# Shaping a minibinder against a DUF7793 protein

The target is a DUF7793 domain-containing protein from Bacteroidota: MDASTTIETTGSIISKFDTEIIKIKFKNDAHVSLDEAIEIADSTIKVCGNQKFLLLIDATEIYGIMDPDAMDYFTNDERLVGLRMAQAMVVDNLPIRLFANIYMRVKKPAGEVKIFGNIDEAIAWLSELRHLVSKS

The starting binder has 69 residues: QEEEEEEEEMYDELEEKIAKLLEEKMKEKGGGEDINAIFMRVPQILLQYRPTPEQVEELLEEIKEILSQ

Predicted complex (target, then binder):
Amino acid sequence: MDASTTIETTGSIISKFDTEIIKIKFKNDAHVSLDEAIEIADSTIKVCGNQKFLLLIDATEIYGIMDPDAMDYFTNDERLVGLRMAQAMVVDNLPIRLFANIYMRVKKPAGEVKIFGNIDEAIAWLSELRHLVSKS
Amino acid sequence: QEEEEEEEEMYDELEEKIAKLLEEKMKEKGGGEDINAIFMRVPQILLQYRPTPEQVEELLEEIKEILSQ
């Protein structure tokens, strides 16, 4: 697999952060509909090469939102559920953080999921979880 | 500075209140479909308007009303 793979969607950039972590960076004005959630899911599968991974979602400085059906699609895509061992979401906008926190408590996505206000804390947390995807 | 801290506390309180209402609704049969209505409306309100304390109460009553249907 190519460790430098990067794919750009309408509202995001999906890349390998390192061998175990995939990063999705949302653009500031992203409005993620179901169509784009499907594109993001397909792109994430391509970037991970059908290997287990940890997900870093960088949603800092955004003022857009992901539609409920888009969130449910990305959360419940069976390909991602089987490969995404943990995800950290970085959110620095209070309304968006509130919504994301409520979603996590109510919908309870599979795998380890945590929301951070700081990207360095998210990376540190994911680093504690690298054993979930290495040499299993 | 003081306004930023008060706003953050308001959002923490709002999160807890909404989460409790939704968690109770999820225990009921069919509650998950009612929850989707909340996820369609709450982000639009919060992103479009920064709620005042009075608007927080209105939002909570709207959520309760949706959940009681």
């Amino acid at each position: 697999m190519d460790a430098s793979t990067t794919i750009e969607t309408t509202g995001s950039i999906i890349s390998k952060f390192d061998t175990e972590i995939i990063k999705i960076k949302f653009k500031n004005d992203a409005h993620v509909s179901l169509d784009e959630a499907i594109e993001i899911a397909d792109s994430t599968i391509k970037v991970c090469g059908n290997q287990k991974f940890l997900l870093l979602i960088d949603a800092t400085e955004i003022y857009g939102i992901m539609d409920p059906d888009a969130m449910d699609y990305f959360t419940n895509d069976e390909r991602l559920v089987g490969l995404r061992m943990a995800q950290a979401m970085v959110v620095d906008n209070l309304p968006i953080r509130l919504f994301a926190n409520i979603y996590m408590r109510v919908k309870k996505p599979a795998g380890e999921v945590k929301i951070f206000g700081n990207i360095d804390e998210a990376i540190a947390w994911l680093s504690e979880l690298r054993h979930l995807v290495s040499k299993s | 500075q003081e306004e930023e801290e008060e706003e953050e506390e308001m959002y923490d309180e709002l999160e807890e209140k909404i989460a409790k209402l939704l968690e109770e609704k999820m225990k009921e049969k069919g509650g998950g479909e009612d929850i989707n209505a909340i996820f369609m409306r709450v982000p639009q309100i919060l992103l479009q308007y920064r709620p005042t304390p009075e608007q927080v109460e209105e939002l909570l009553e709207e959520i309760k009303e949706i959940l009681s249907q």

The site combines a helical stretch of the target, from L94 to K107, with the region around I65 and P68. The binder's first helix lies along target L94, L98, I102, R105 and V106, while its second covers I65, P68, F99 and Y103. Nothing here was tested in an assay, and all structures and effects on binding are a model's predictions.

Every replacement is in the binder. In the text, residues numbered up to 47 are the binder's, and higher numbers are the target's.

## The face around target L98 and I102

In the first helix, Y11 rests on target L94, P95 and L98, and I18 touches I102. Which way does predicted affinity move with Y11→L and I18→F together?

Downward. The model cannot place the binder with confidence, so there are no new contacts to interpret. Shrinking one side chain and enlarging another may spoil the fit, but neither can be blamed alone.

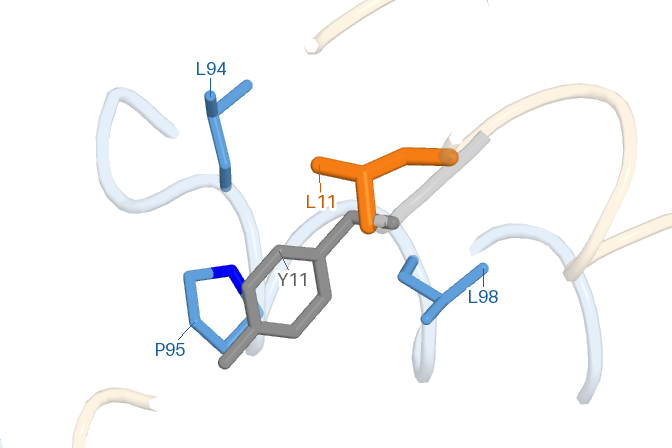
Y11→L beside target L94, P95 and L98, with the old side chain in gray, the new in orange and target residues in blue. Only one of the repeated predictions is pictured each time, with dashes for its possible hydrogen bonds; a bond that most other predictions lack is treated as absent in the text.

F39, in the second helix, nestles among target P68, F99, I102, Y103, V106 and K107. Imagine a binder that differs only by F39→V. How does its predicted affinity compare?

It is lower, again without a reliable pose. Valine is probably too short to reach into this largely nonpolar pocket.

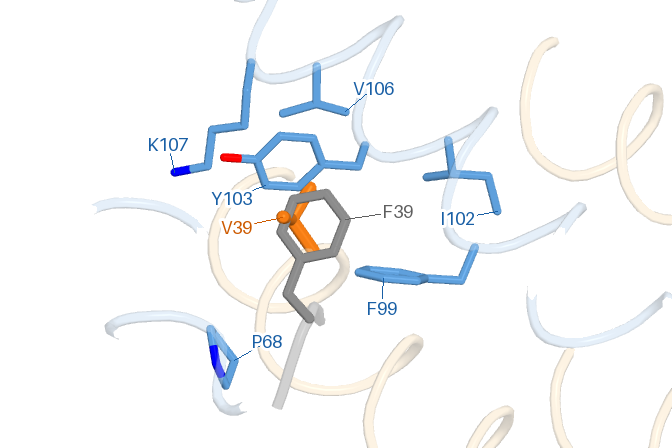
F39→V with target P68, F99, I102, Y103, V106 and K107.

E15, in the first helix, lies against target L98 and hydrogen-bonds to N101. Would ordering E15→Y be expected to give a better binder?

No, a worse one, and its placement is uncertain. A rigid ring may be a poor substitute for a flexible acid near target N101 and R105.

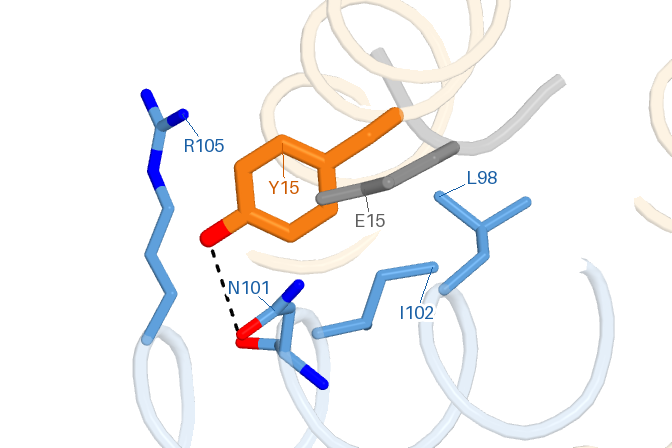
E15→Y with target L98, N101, I102 and R105.

## The target's I65 loop and neighboring pocket

G32 sits in a binder loop with no lasting target contact, while P43, in the second helix, touches target I65 and F99. Where does predicted affinity go with G32→D and P43→Q?

Sharply upward, and this design becomes the running best. Q43 keeps both contacts and adds a hydrogen bond to the backbone of target M66. Nearby, N36 gains a hydrogen bond to D72 and M40 reaches I65, though I35 leaves V106.

Removing a proline may steady the helix, and glutamine supplies a donor that proline lacks. D32 makes no stable target contact but could affect the loop, so the credit cannot be divided.

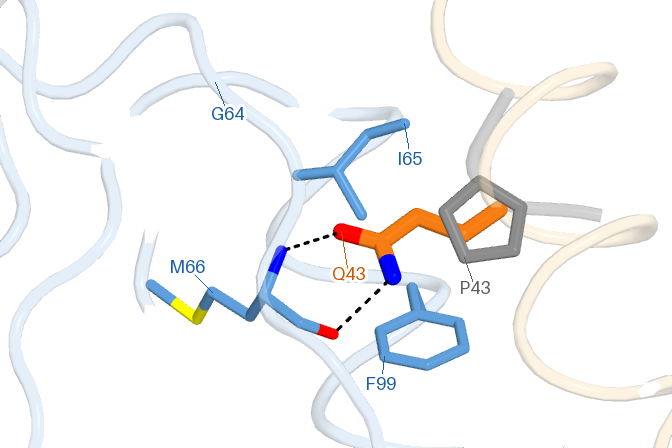
P43→Q with target G64, I65, M66 and F99.

F39 still occupies the pocket between target P68, F99 and Y103. How does a version with F39→Y compare with the running best in predicted affinity?

It falls below it. Y39 reaches target M71 and hydrogen-bonds to the F99 backbone, but gives up I102, V106 and K107. Contacts from Q43 to M66 and L47 to I65 also go. Accommodating the hydroxyl seems to cost more than its bond returns.

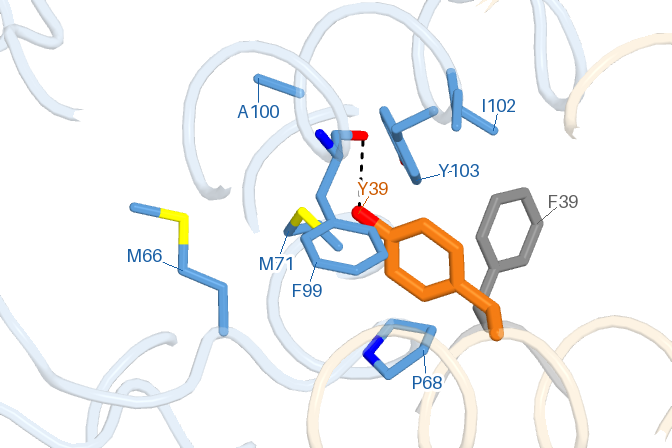
F39→Y with target P68, M71, F99 and Y103.

## Along the target's helical stretch

Y11 covers target L94, P95 and L98. Is Y11→F predicted to be a better binder to order?

No, a worse one. F11 keeps L94 and P95 but loses L98. Tyrosine's extra reach or polar tip may help seat the ring, although no hydrogen bond from it to the target is seen.

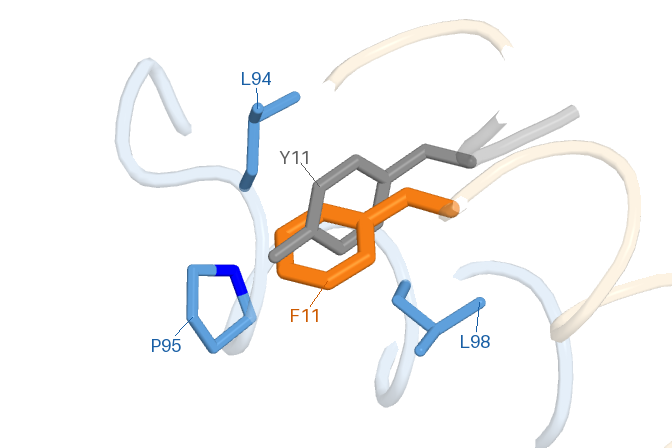
Y11→F with target L94, P95 and L98.

E23, in the first helix, forms a salt bridge with target R105. N36, in the second, touches P68 and hydrogen-bonds to D72 and K107. Which way do E23→Q and N36→W shift predicted affinity?

Downward. Q23 only grazes R105 and V106. W36 spreads over P68, D72, Y103 and K107 without the hydrogen bonds, while F39 loses Y103 and K107. E15 takes over a bridge to R105 from E16. Lost polar pairing and crowding by tryptophan are both plausible causes.

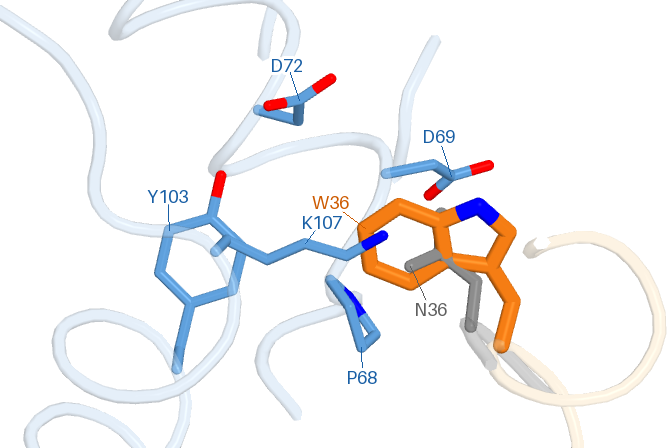
N36→W with target P68, D69, D72, Y103 and K107.

L22, in the first helix, leans on target V106. Suppose the only difference is L22→I. How does predicted affinity compare?

It is much higher, making this the running best, with D32 and Q43 retained. I22 still touches V106. Target R105 now pairs with E15 in place of E16 and E23, and F39 loses I102. Branching closer to the backbone may settle the helix differently, though the contacts do not account for so large a gain.

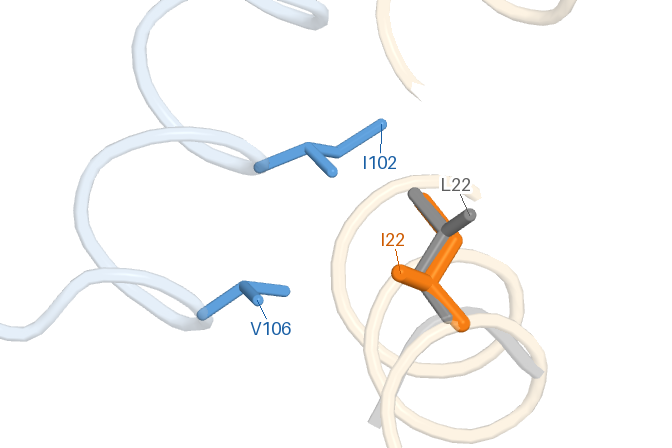
L22→I with target I102 and V106.

L46, in the second helix, meets target L98 and F99. Would ordering L46→I improve on the running best, by prediction?

No, it is expected to bind less well. I46 trades F99 for P95, while F39 regains I102 and L47 swaps G64 for P95. Leucine's shape seems better suited to reaching F99, so the same exchange can work differently at different positions.

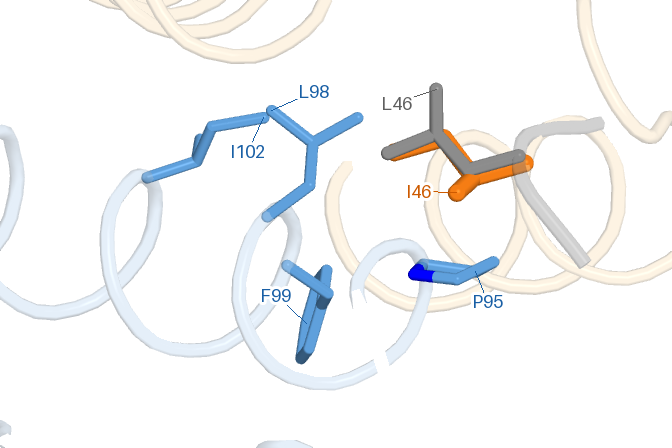
L46→I with target P95, L98, F99 and I102.

M26, in the first helix, touches target V106, and L46 is again on L98 and F99. In which direction does predicted affinity move with M26→Q and L46→I?

Downward. Q26 hardly reaches V106, and I46 repeats its shift toward P95. Since L46→I is unfavorable by itself, this round says little about the glutamine.

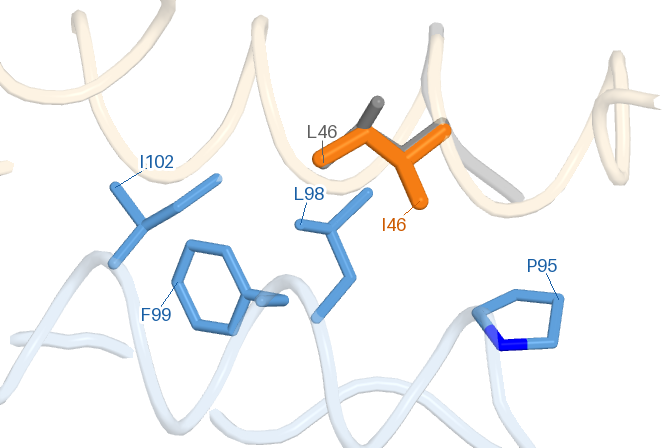
L46→I, from the paired replacement, with target P95, L98, F99 and I102.

## The rim of the interface

E3, near the beginning of the first helix, has no persistent target contact. How would a binder differing only by E3→R compare in predicted affinity?

It would be comparable, and the running best stays. R3 makes no lasting contact either, so the reversed charge is probably too remote to matter.

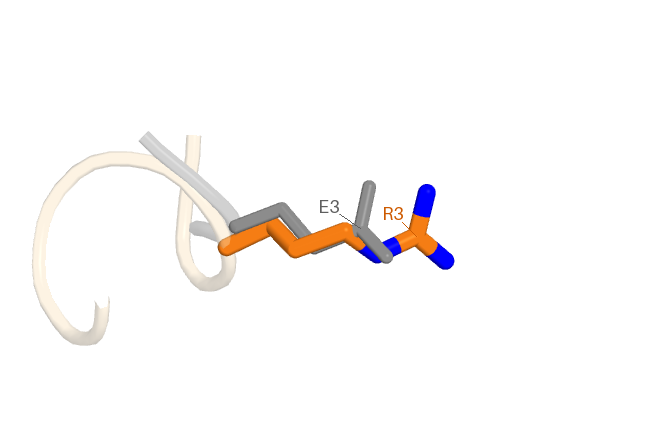
E3→R, with no target residue close enough to be drawn.

In the running best, E8 in the first helix has no steady partner, and Q44 in the second just brushes target I65. Are E8→K and Q44→E expected to give a better binder?

No, an equivalent one, and neither is kept. K8 remains free of the target, while E44 settles against I65. Neither new charge finds a partner there, which may explain the indifference.

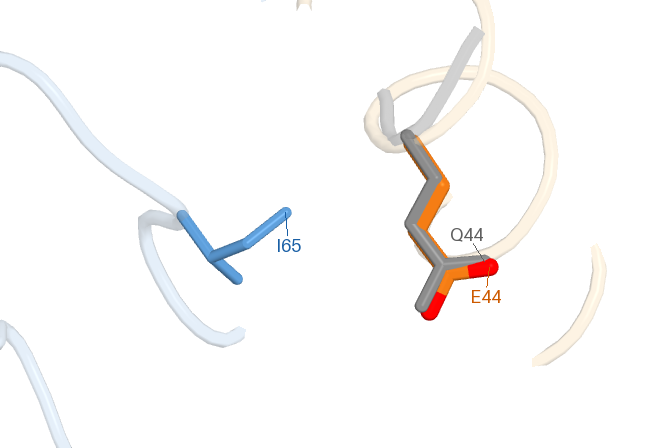
Q44→E with target I65.

A19, in the first helix, sits against target R105. Where does A19→T take predicted affinity?

Nowhere to speak of, so alanine stays. T19 keeps the R105 contact, and L47 loses G64. There seems to be room for a slightly larger side chain, but no reward for it.

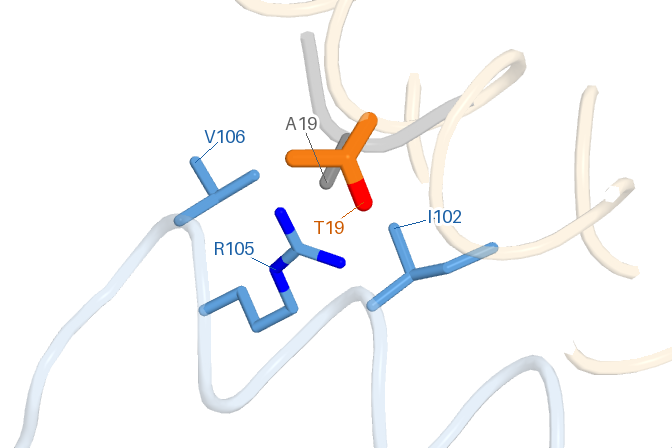
A19→T with target I102, R105 and V106.

## Around target R105 and V106

M26 lies against target V106. Imagine M26→Q on its own. How does predicted affinity compare with the running best?

It is far lower. Q26 scarcely touches V106, while F39 gains I102 and L47 loses G64. A polar amide is probably poor cover for valine's methyl groups. The drop is larger than when L46→I accompanies it, a difference the contacts leave unexplained.

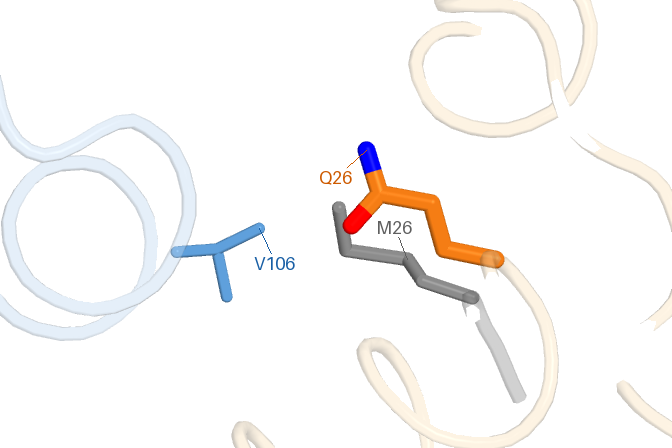
M26→Q with target V106.

E15 now lies across target L98, N101 and I102 and forms a salt bridge with R105. Does the model favor ordering E15→D?

No, it predicts a much worse binder. D15 keeps the bridge and hydrogen-bonds to N101, but loses I102, while E16 comes against R105. Charge alone appears insufficient: glutamate's extra methylene may let it cover I102 while reaching the arginine, and aspartate is also less suited to helices.

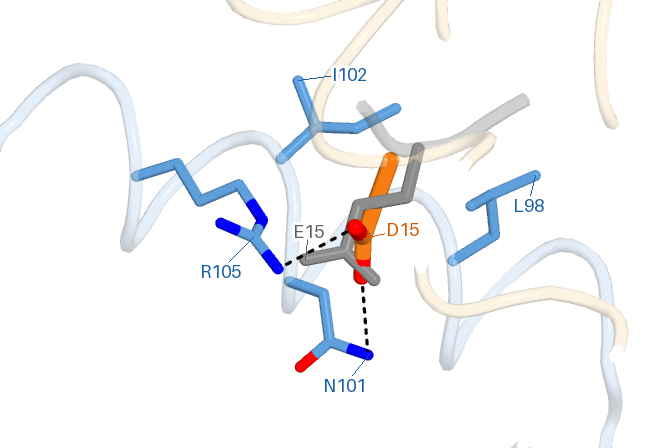
E15→D with target L98, N101, I102 and R105.

## The pocket and the ends of the site

F39 touches target P68, F99, Y103, V106 and K107, and its neighbor M40 lies over I65, D67 and P68. Which way does predicted affinity move with F39→L and M40→K?

It stays about level, and the pair is not adopted. L39 holds only P68 and F99, while K40 keeps P68 and forms a salt bridge with D67. Q43's packing against M66 and L47's against G64 are lost. The bridge may offset a less filled pocket, or leucine may simply be adequate.

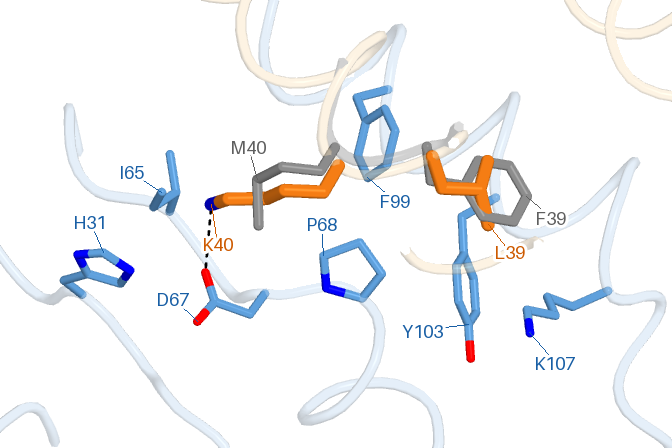
F39→L and M40→K with target I65, D67, P68, F99 and Y103.

I22 rests on target V106, and F39 fills its usual pocket. How does a version with I22→L and F39→L compare in predicted affinity?

It is lower. L22 stays on V106, and L39 touches P68, F99 and V106. Target R105 returns from E15 to E16 and E23. Undoing the favorable replacement at 22 could explain the loss, so the role of L39 remains open.

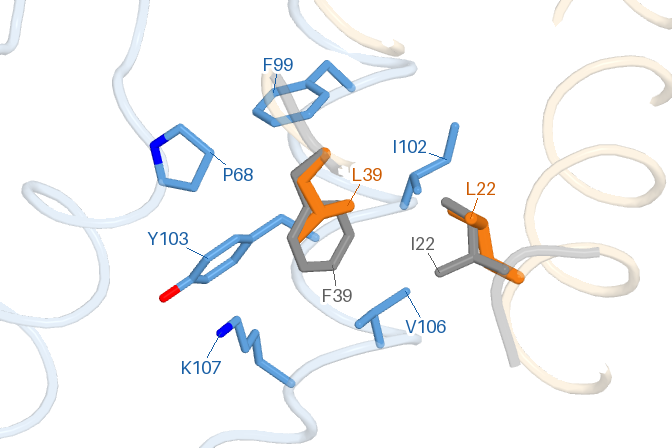
F39→L and I22→L with target P68, F99, I102, Y103, V106 and K107.

E8 has no steady hold on the target. Would ordering E8→W bring a predicted improvement?

No, a worse binder. W8 reaches target L94 and R97, and E15 gains a hydrogen bond to N101, but L14 leaves L98 and M26 leaves V106. The bulky ring may tilt the first helix away from more useful contacts.

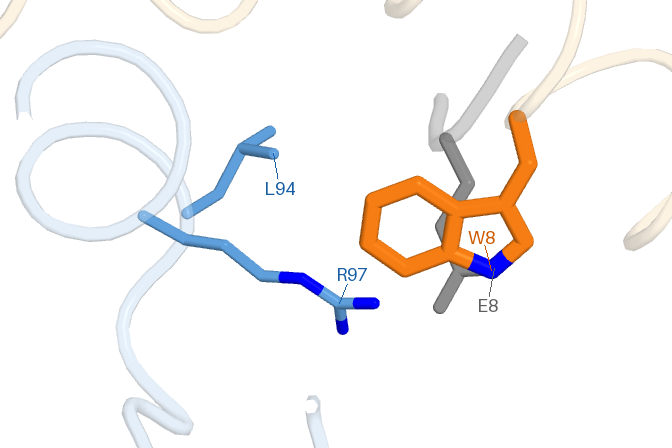
E8→W with target L94 and R97.

Q43 touches target I65, M66 and F99 and hydrogen-bonds to the M66 backbone. What happens to predicted affinity with Q43→R?

It holds roughly steady, so glutamine remains. R43 preserves the backbone bond and adds a salt bridge to D67, while M40 loses I65 and D67. Smaller shifts affect F39 and L47. The shared backbone bond may be what counts, with the bridge merely offsetting lost packing.

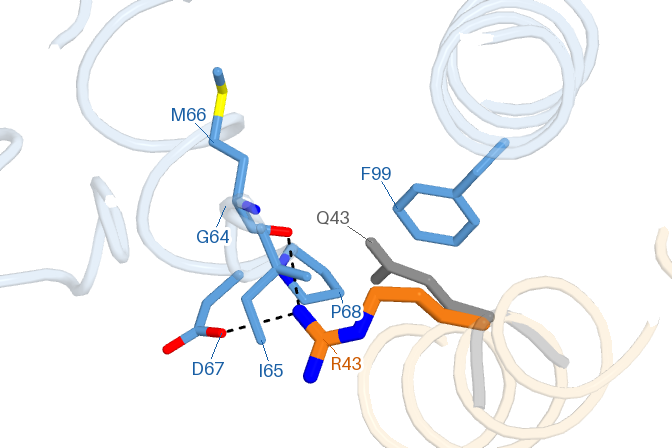
Q43→R with target I65, M66, D67 and F99.

## What this target wants

The best design carries G32→D, P43→Q and L22→I. It has a confidently modelled interface and is predicted to bind far better than the start.

Its sequence is: QEEEEEEEEMYDELEEKIAKLIEEKMKEKGGDEDINAIFMRVQQILLQYRPTPEQVEELLEEIKEILSQ

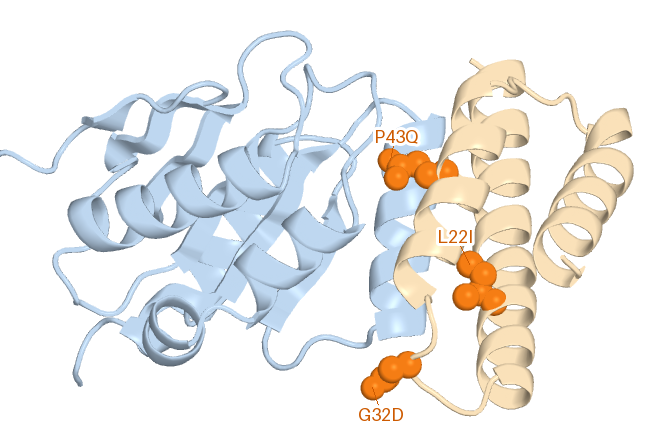
The whole final complex, with the target in pale blue, the binder in pale orange and side chains that differ from the start as orange spheres.

Along the binder's first helix, the predictions favor tyrosine at 11 over target L94 and L98, and glutamate at 15 to span I102 and pair with R105. Target V106 is best served by nonpolar partners, isoleucine at 22 and methionine at 26.

Along the second helix, they favor phenylalanine at 39 in the pocket by target P68 and F99, though leucine is tolerated alongside K40. Position 43 suits a long donor to the M66 backbone, either glutamine or arginine, and 46 prefers leucine against L98 and F99. The small polar N36 seems worth keeping for its bonds to D69, D72 and K107, although it is never changed alone.

The predictions argue against valine or tyrosine at 39, aspartate or tyrosine at 15, phenylalanine at 11, glutamine at 26, isoleucine at 46 and tryptophan at 8. Changing charges at the rim offers little, and an added contact is no expected gain if it displaces the packing already in place.